Engineer: How does a helix grip a surface that mixes long, positively charged side chains with glycines that offer little but backbone? That is the problem at this site on YciH, the stress response translation initiation inhibitor from a Planctomycetota bacterium.

The target sequence is MGIVWDSESGQACPLCRRPVKSCRCVRTPVQPDTDGIVRLRIEKGGRKGKTVTVVTGLPVDGLRDLVKALKKRCGTGGSVKDTQVEFQGDHRDVIRAELVQRGLIVRG

The starting binder, an 82-residue minibinder, is SPEIDDLILELNDLDFLAFELQGELEKVPTPRNKRKVDALDRLQRRIKAVARAAQAGKIRSPAELRRKIRAYEAEIRRILNS

Analyst: Acidic groups can pair with the charges, while flat side chains can cover exposed backbone. All the structures and binding outcomes here are computational estimates, and none has been measured.

Engineer: In the binder's first helix, D6 forms a salt bridge with target K68. Is predicted binding enhanced by D6F?

Analyst: No, diminished. The phenylalanine only grazes K68, and that probably cannot make up for the lost charge pair.

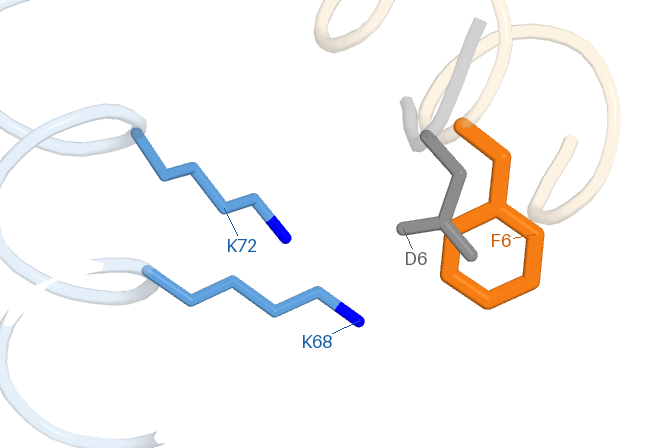
D6F beside target K68 and K72, with the old side chain in gray, the new one in orange and target residues in blue. In every panel, a dashed line is a polar contact in that particular model; the text counts only contacts that most of the models share.

Engineer: Binder L9 rests against target K68, K71 and K72, while binder F16 covers target G77, G78, S79, E86 and Q88. Does combining L9F and F16M weaken binding?

Analyst: Yes, severely, by prediction. The candidate has no reliable docked arrangement. A bulkier residue 9 might crowd the lysines, or methionine might cover the glycines poorly, but the two effects cannot be separated.

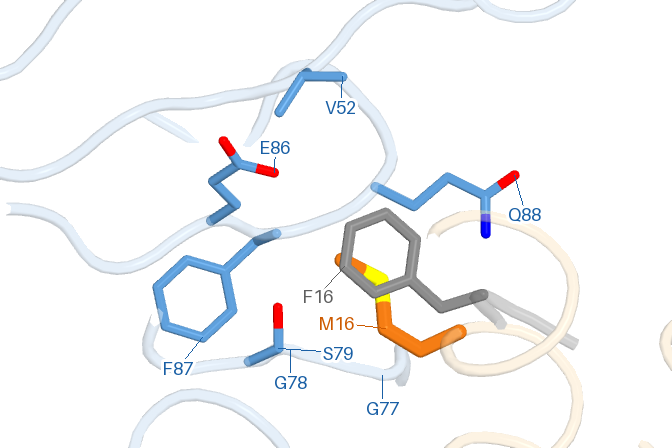
F16M with target V52, G77 to S79 and E86 to Q88.

Engineer: Binder L17, also in the first helix, has no consistent target contact. With L17M, does the binder become less sticky?

Analyst: No, it is predicted to be about equally sticky. Methionine makes no lasting contact either, so this looks like a tolerated hydrophobic swap. The starting design remains the incumbent.

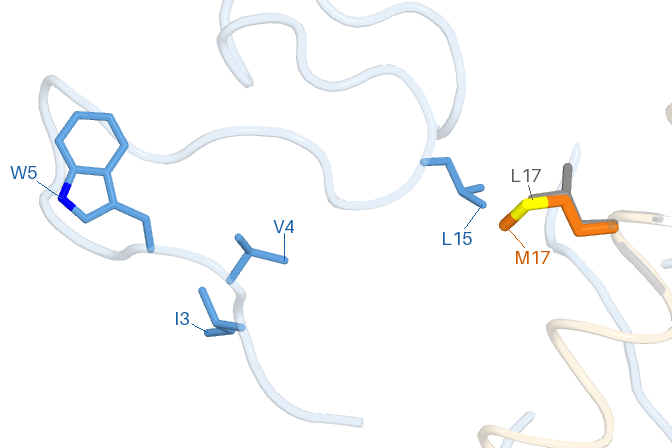
L17M with target I3, V4, W5 and L15.

Engineer: Binder F19 lies against target K50 and V52. True or false: F19K strengthens binding.

Analyst: False; modelled binding gets weaker. The lysine reaches K50 and Q88 but leaves V52. Giving up a nonpolar contact and putting a positive charge beside K50 are both plausible costs.

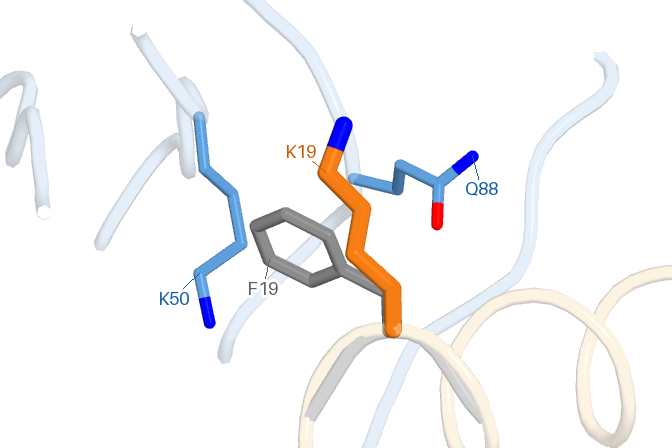
F19K near target K50 and Q88, with the old binder laid onto the new pose.

Engineer: Claim: L9D, replacing the leucine against target K68, K71 and K72, gives a better binder than the incumbent. Agree or disagree?

Analyst: Disagree; it is predicted to bind far worse, with no dependable pose. An acid among lysines sounds attractive, but this spot may lie against their hydrocarbon stems, where a short carboxylate would lose water without reaching the charged tips.

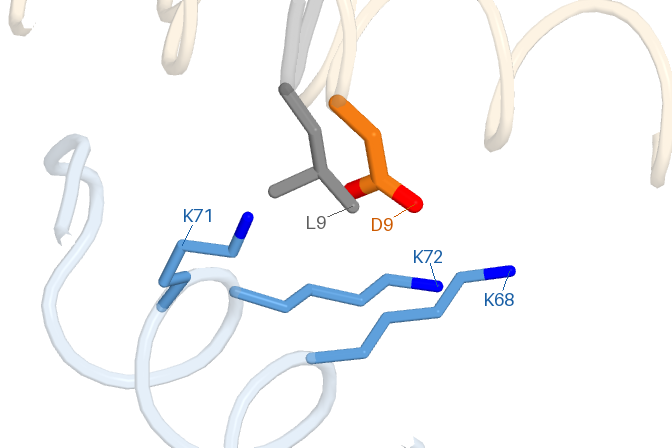
L9D among target K68, K71 and K72.

Engineer: Binder D15, in the first helix, hydrogen bonds to target Q88. Would D15N help or hurt?

Analyst: Help, according to the prediction. Asparagine keeps that hydrogen bond. A neutral amide can both donate and accept, and may be cheaper to bury beside glutamine than a charge. This candidate becomes the incumbent.

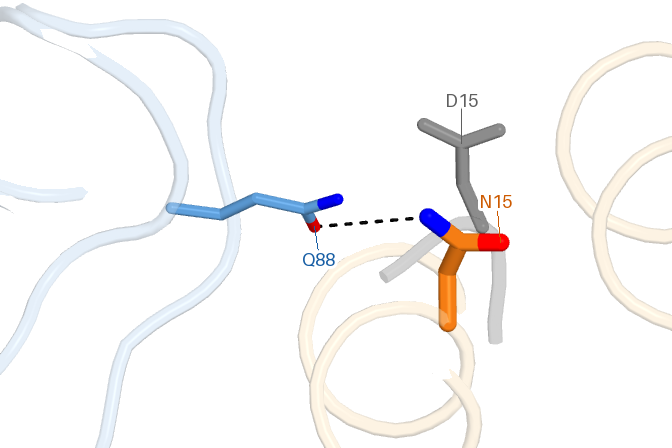
D15N next to target Q88.

Engineer: Binder F16 now covers target V52, G77, G78, S79, E86 and Q88, while binder K27 has no regular contact. Is binding enhanced by F16N with K27F?

Analyst: No, the prediction is sharply diminished. Asparagine touches only G77 and G78, hydrogen bonding to the G78 backbone, and F27 finds no partner. The binder shifts, and its Q44 gains a hydrogen bond to target K50. However, binder D6 and E26 lose salt bridges to target K68 and R47, and binder D13 loses its bond to the G78 backbone. Removing the ring is the likelier cause, though K27F may contribute.

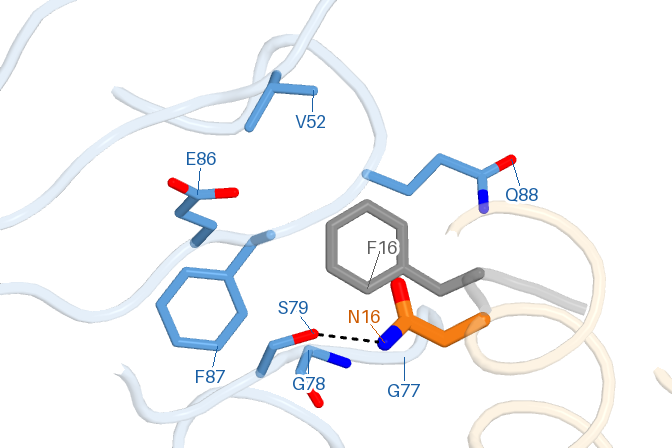
F16N with target V52, G77 to S79 and E86 to Q88.

Engineer: In the binder's second helix, Q44 just brushes target K50. Does Q44M weaken binding?

Analyst: No, computed binding looks unaffected. Methionine skims K50 and Q88, and binder D5 picks up a salt bridge with target K72, without an evident net benefit. The change is not kept.

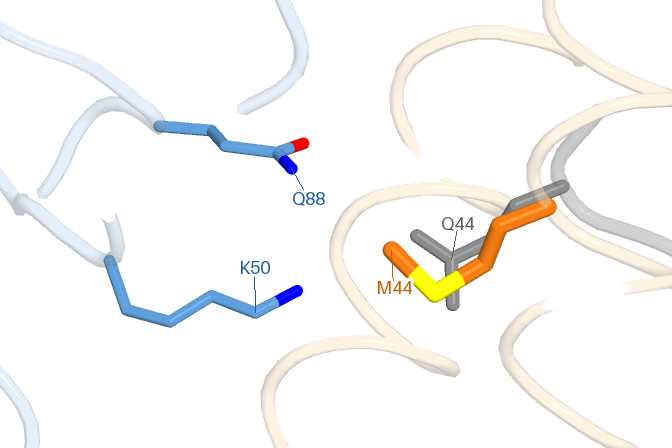
Q44M near target K50 and Q88.

Engineer: Binder V37, in the same helix, grazes target R47. With V37A plus Q44M, again replacing the glutamine near K50, does the binder become less sticky?

Analyst: No, it is predicted to become stickier. A37 still only grazes R47, and M44 has no persistent contact, so the contacts do not explain the gain. Since Q44M alone is neutral, V37A probably matters, by itself or in combination, perhaps because alanine favors a helix more than valine does. Both changes join D15N in the incumbent.

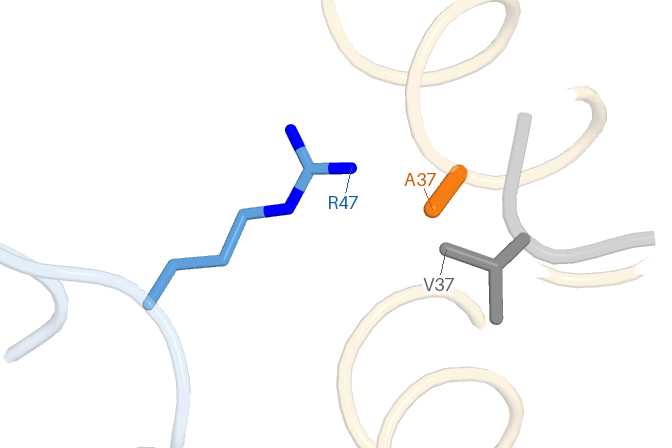
V37A near target R47.

Engineer: True or false: F16Q strengthens binding, replacing the ring over target G77, G78, S79, E86 and Q88.

Analyst: False; predicted binding gets much weaker, and no trustworthy pose emerges. This isolates position 16. Glycines leave the backbone open to a broad, flat ring, which a flexible polar chain probably cannot replace.

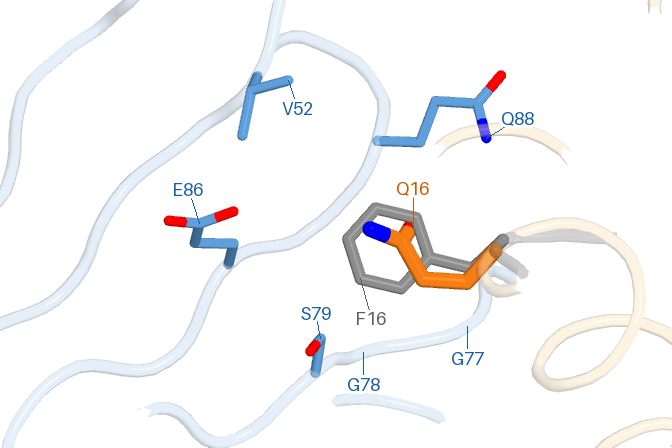
F16Q with target V52, G77 to S79, E86 and Q88.

Engineer: Binder E20, in the first helix, forms a salt bridge with target K81 but sits near the like charge of target E86. Claim: E20D makes a better binder. Agree or disagree?

Analyst: Disagree; it binds worse in the model. Aspartate keeps the bridge and remains close to E86, while binder F19 loses a contact it has in the incumbent, with target Q88. The shorter acid may reach K81 only at some cost to neighboring packing.

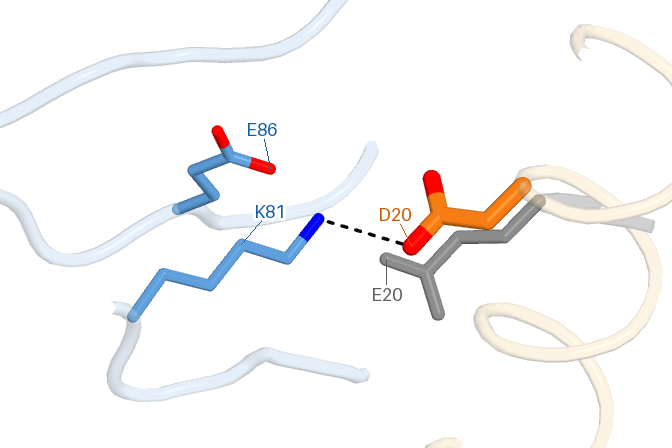
E20D with target K81 and E86.

Engineer: Further along that helix, binder Q22 leans on target R47. Would Q22N help or hurt?

Analyst: Neither, really, as predicted. Asparagine trades the R47 contact for a hydrogen bond to target K50, apparently an even exchange. The incumbent keeps glutamine.

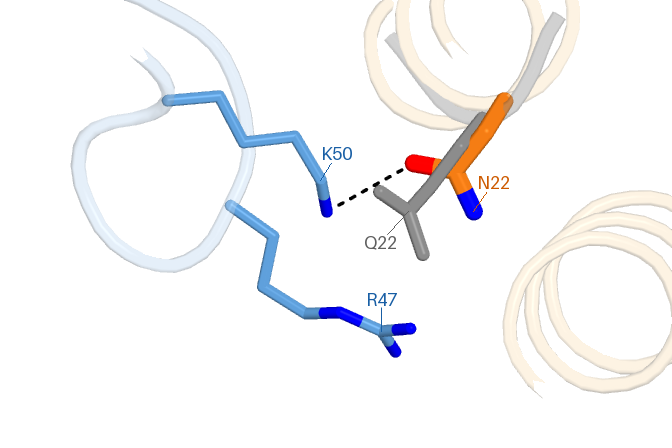
Q22N with target R47 and K50.

Engineer: Binder F19 sits against target K50, V52 and Q88, while binder K48, in the second helix, has no stable contact. Is binding enhanced by F19S with K48T?

Analyst: No, it is expected to diminish. Serine hardly reaches K50 and Q88, and T48 holds nothing. The pose moves: binder D6 gains a salt bridge to target K72 and binder F16 meets V52, but binder N15 loses its hydrogen bond to Q88. Given F19K, I suspect the missing ring, though this pair cannot establish that.

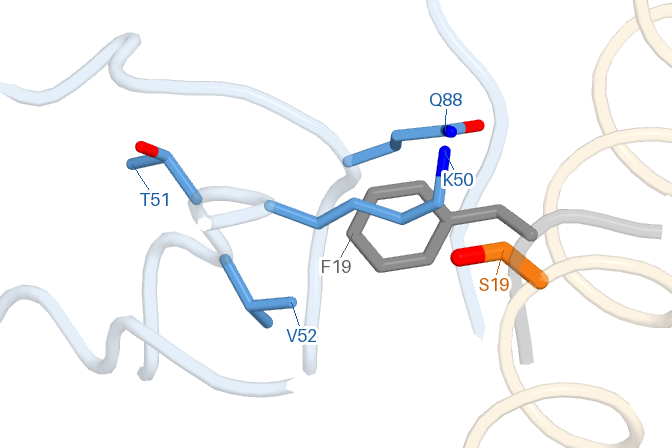
F19S with target K50, T51, V52 and Q88.

Engineer: In this incumbent, binder L9 still lies along target K68, K71 and K72. Does L9D weaken binding here?

Analyst: Yes, predicted binding falls, though less steeply than in the starting design. Aspartate makes only glancing contact with K68 and forms no salt bridge, which fits the idea of a poorly placed charge.

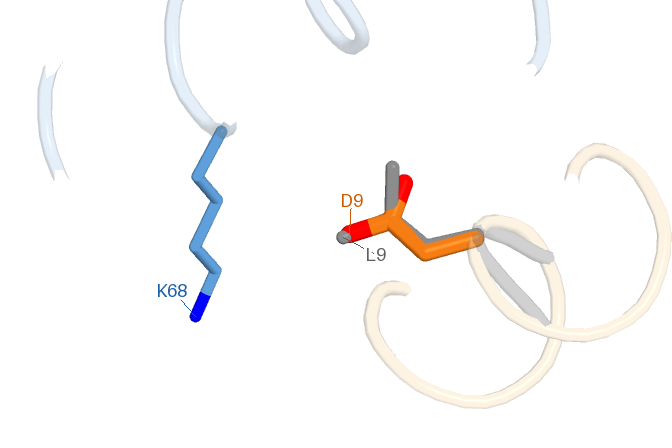
L9D near target K68, with the old binder laid onto the new pose.

Engineer: One helical turn along, binder N12 rests on target T76. With N12H, does the binder become less sticky?

Analyst: Yes, less sticky in the prediction. Histidine contacts G75 and T76 and hydrogen bonds to the G75 backbone, so the contacts alone do not account for the loss. Its larger ring may sit awkwardly against this loop.

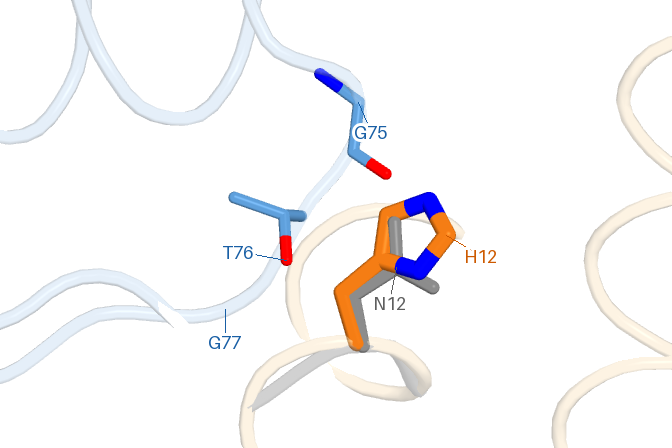
N12H with target G75, T76 and G77, with the old binder laid onto the new pose.

Engineer: Binder D13 forms a salt bridge with target K71 and a hydrogen bond to the backbone of target G78. True or false: D13T strengthens binding.

Analyst: False; computed binding gets far weaker, and the docking becomes uncertain. Aspartate's carboxylate can tie the target's helix and strand to the binder at once. Threonine, uncharged and branched near the backbone, presumably cannot do both jobs.

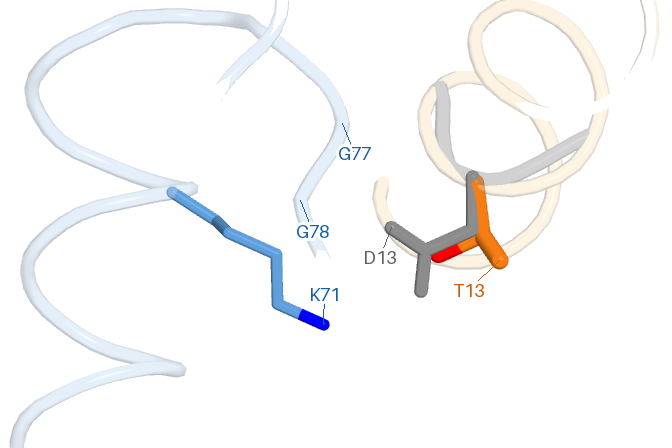
D13T near target K71, G77 and G78, with the variant laid onto the earlier design's pose.

Engineer: Claim: L9A, trimming the leucine against target K68, K71 and K72, beats the incumbent. Agree or disagree?

Analyst: Disagree; they are predicted to be about equal. Alanine has no sustained target contact, while binder K48 gains a hydrogen bond to the backbone of target G75. Leucine's packing thus seems dispensable, which suggests that L9D suffers from what aspartate introduces. Leucine stays.

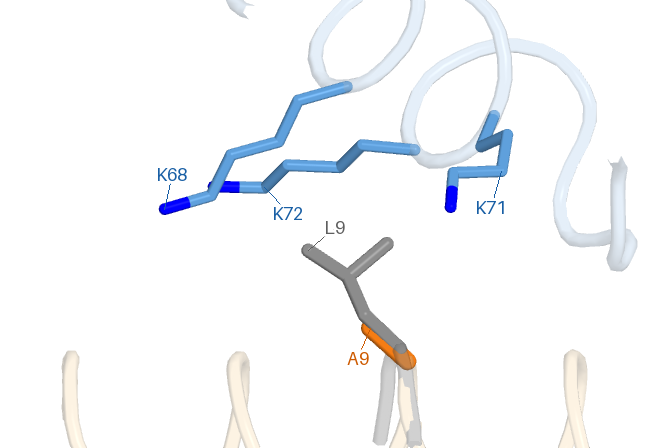
L9A with target K68, K71 and K72.

Engineer: In the incumbent, binder K48 has no lasting target partner. Would K48T alone help or hurt?

Analyst: Neither, on the prediction, so it is not adopted. Threonine also stays unengaged. Binder F16 gains target V52 and binder N15 loses its bond to Q88, as happens in the pair with F19S. That points to F19S as the source of that pair's loss.

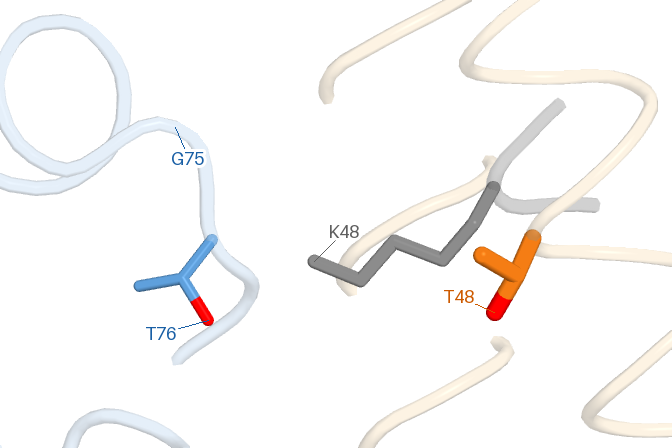
K48T near target G75 and T76.

Engineer: Binder K34, in the second helix, lightly touches target R47. Is binding enhanced by K34R?

Analyst: Yes, modelled binding is enhanced, and the change is kept. Arginine makes just as little contact with R47, leaving the gain unexplained. An effect on the binder's own helices is possible.

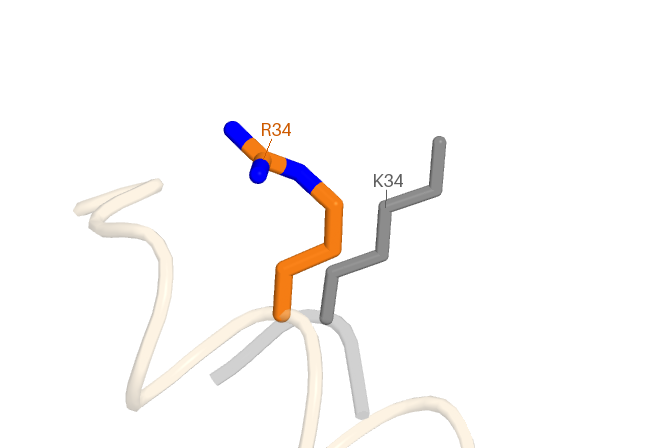
K34R, with no target residue close enough to be drawn.

Engineer: Which design comes out best overall?

Analyst: That one, carrying D15N, K34R, V37A and Q44M. It is predicted to bind far better than the start, with a confidently modelled interface.

Its sequence is SPEIDDLILELNDLNFLAFELQGELEKVPTPRNRRKADALDRLMRRIKAVARAAQAGKIRSPAELRRKIRAYEAEIRRILNS

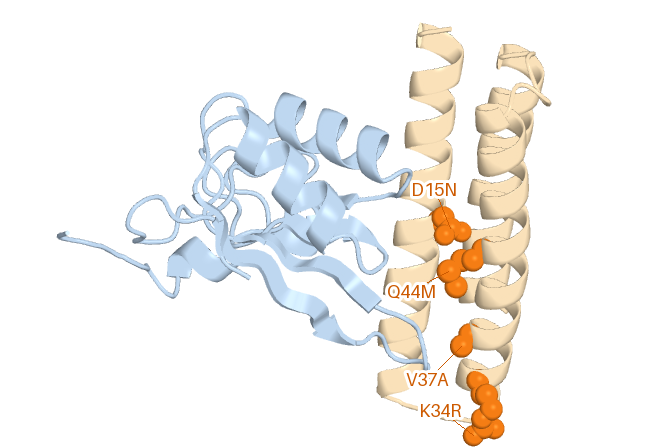
The final complex, with the target in pale blue, the binder in pale orange and side chains that differ from the start as orange spheres.

Engineer: What does this target want from a binder?

Analyst: The predictions favor a first helix anchored by D13, which links target K71 and the G78 backbone, and by F16, whose ring covers the target's G77 to S79 stretch. They also favor a ring at binder position 19, against target K50, V52 and Q88.

Around that core, they favor acids that can reach the target's positive charges: binder D6 for K68, and the longer glutamate at binder position 20 for K81. In the final model, binder E26 and D38 also pair with target R47, and binder D41 with target K50, though no candidate changes those positions. Asparagine is preferred over aspartate at binder position 15, facing Q88, and over histidine at 12, facing T76. Position 9 accepts leucine or alanine. In the second helix, R34 and the A37 and M44 combination are favored despite little direct contact.

The predictions argue against polar replacements for either ring, removing the acids at 6 or 13, and placing aspartate at 9 merely because lysines are nearby.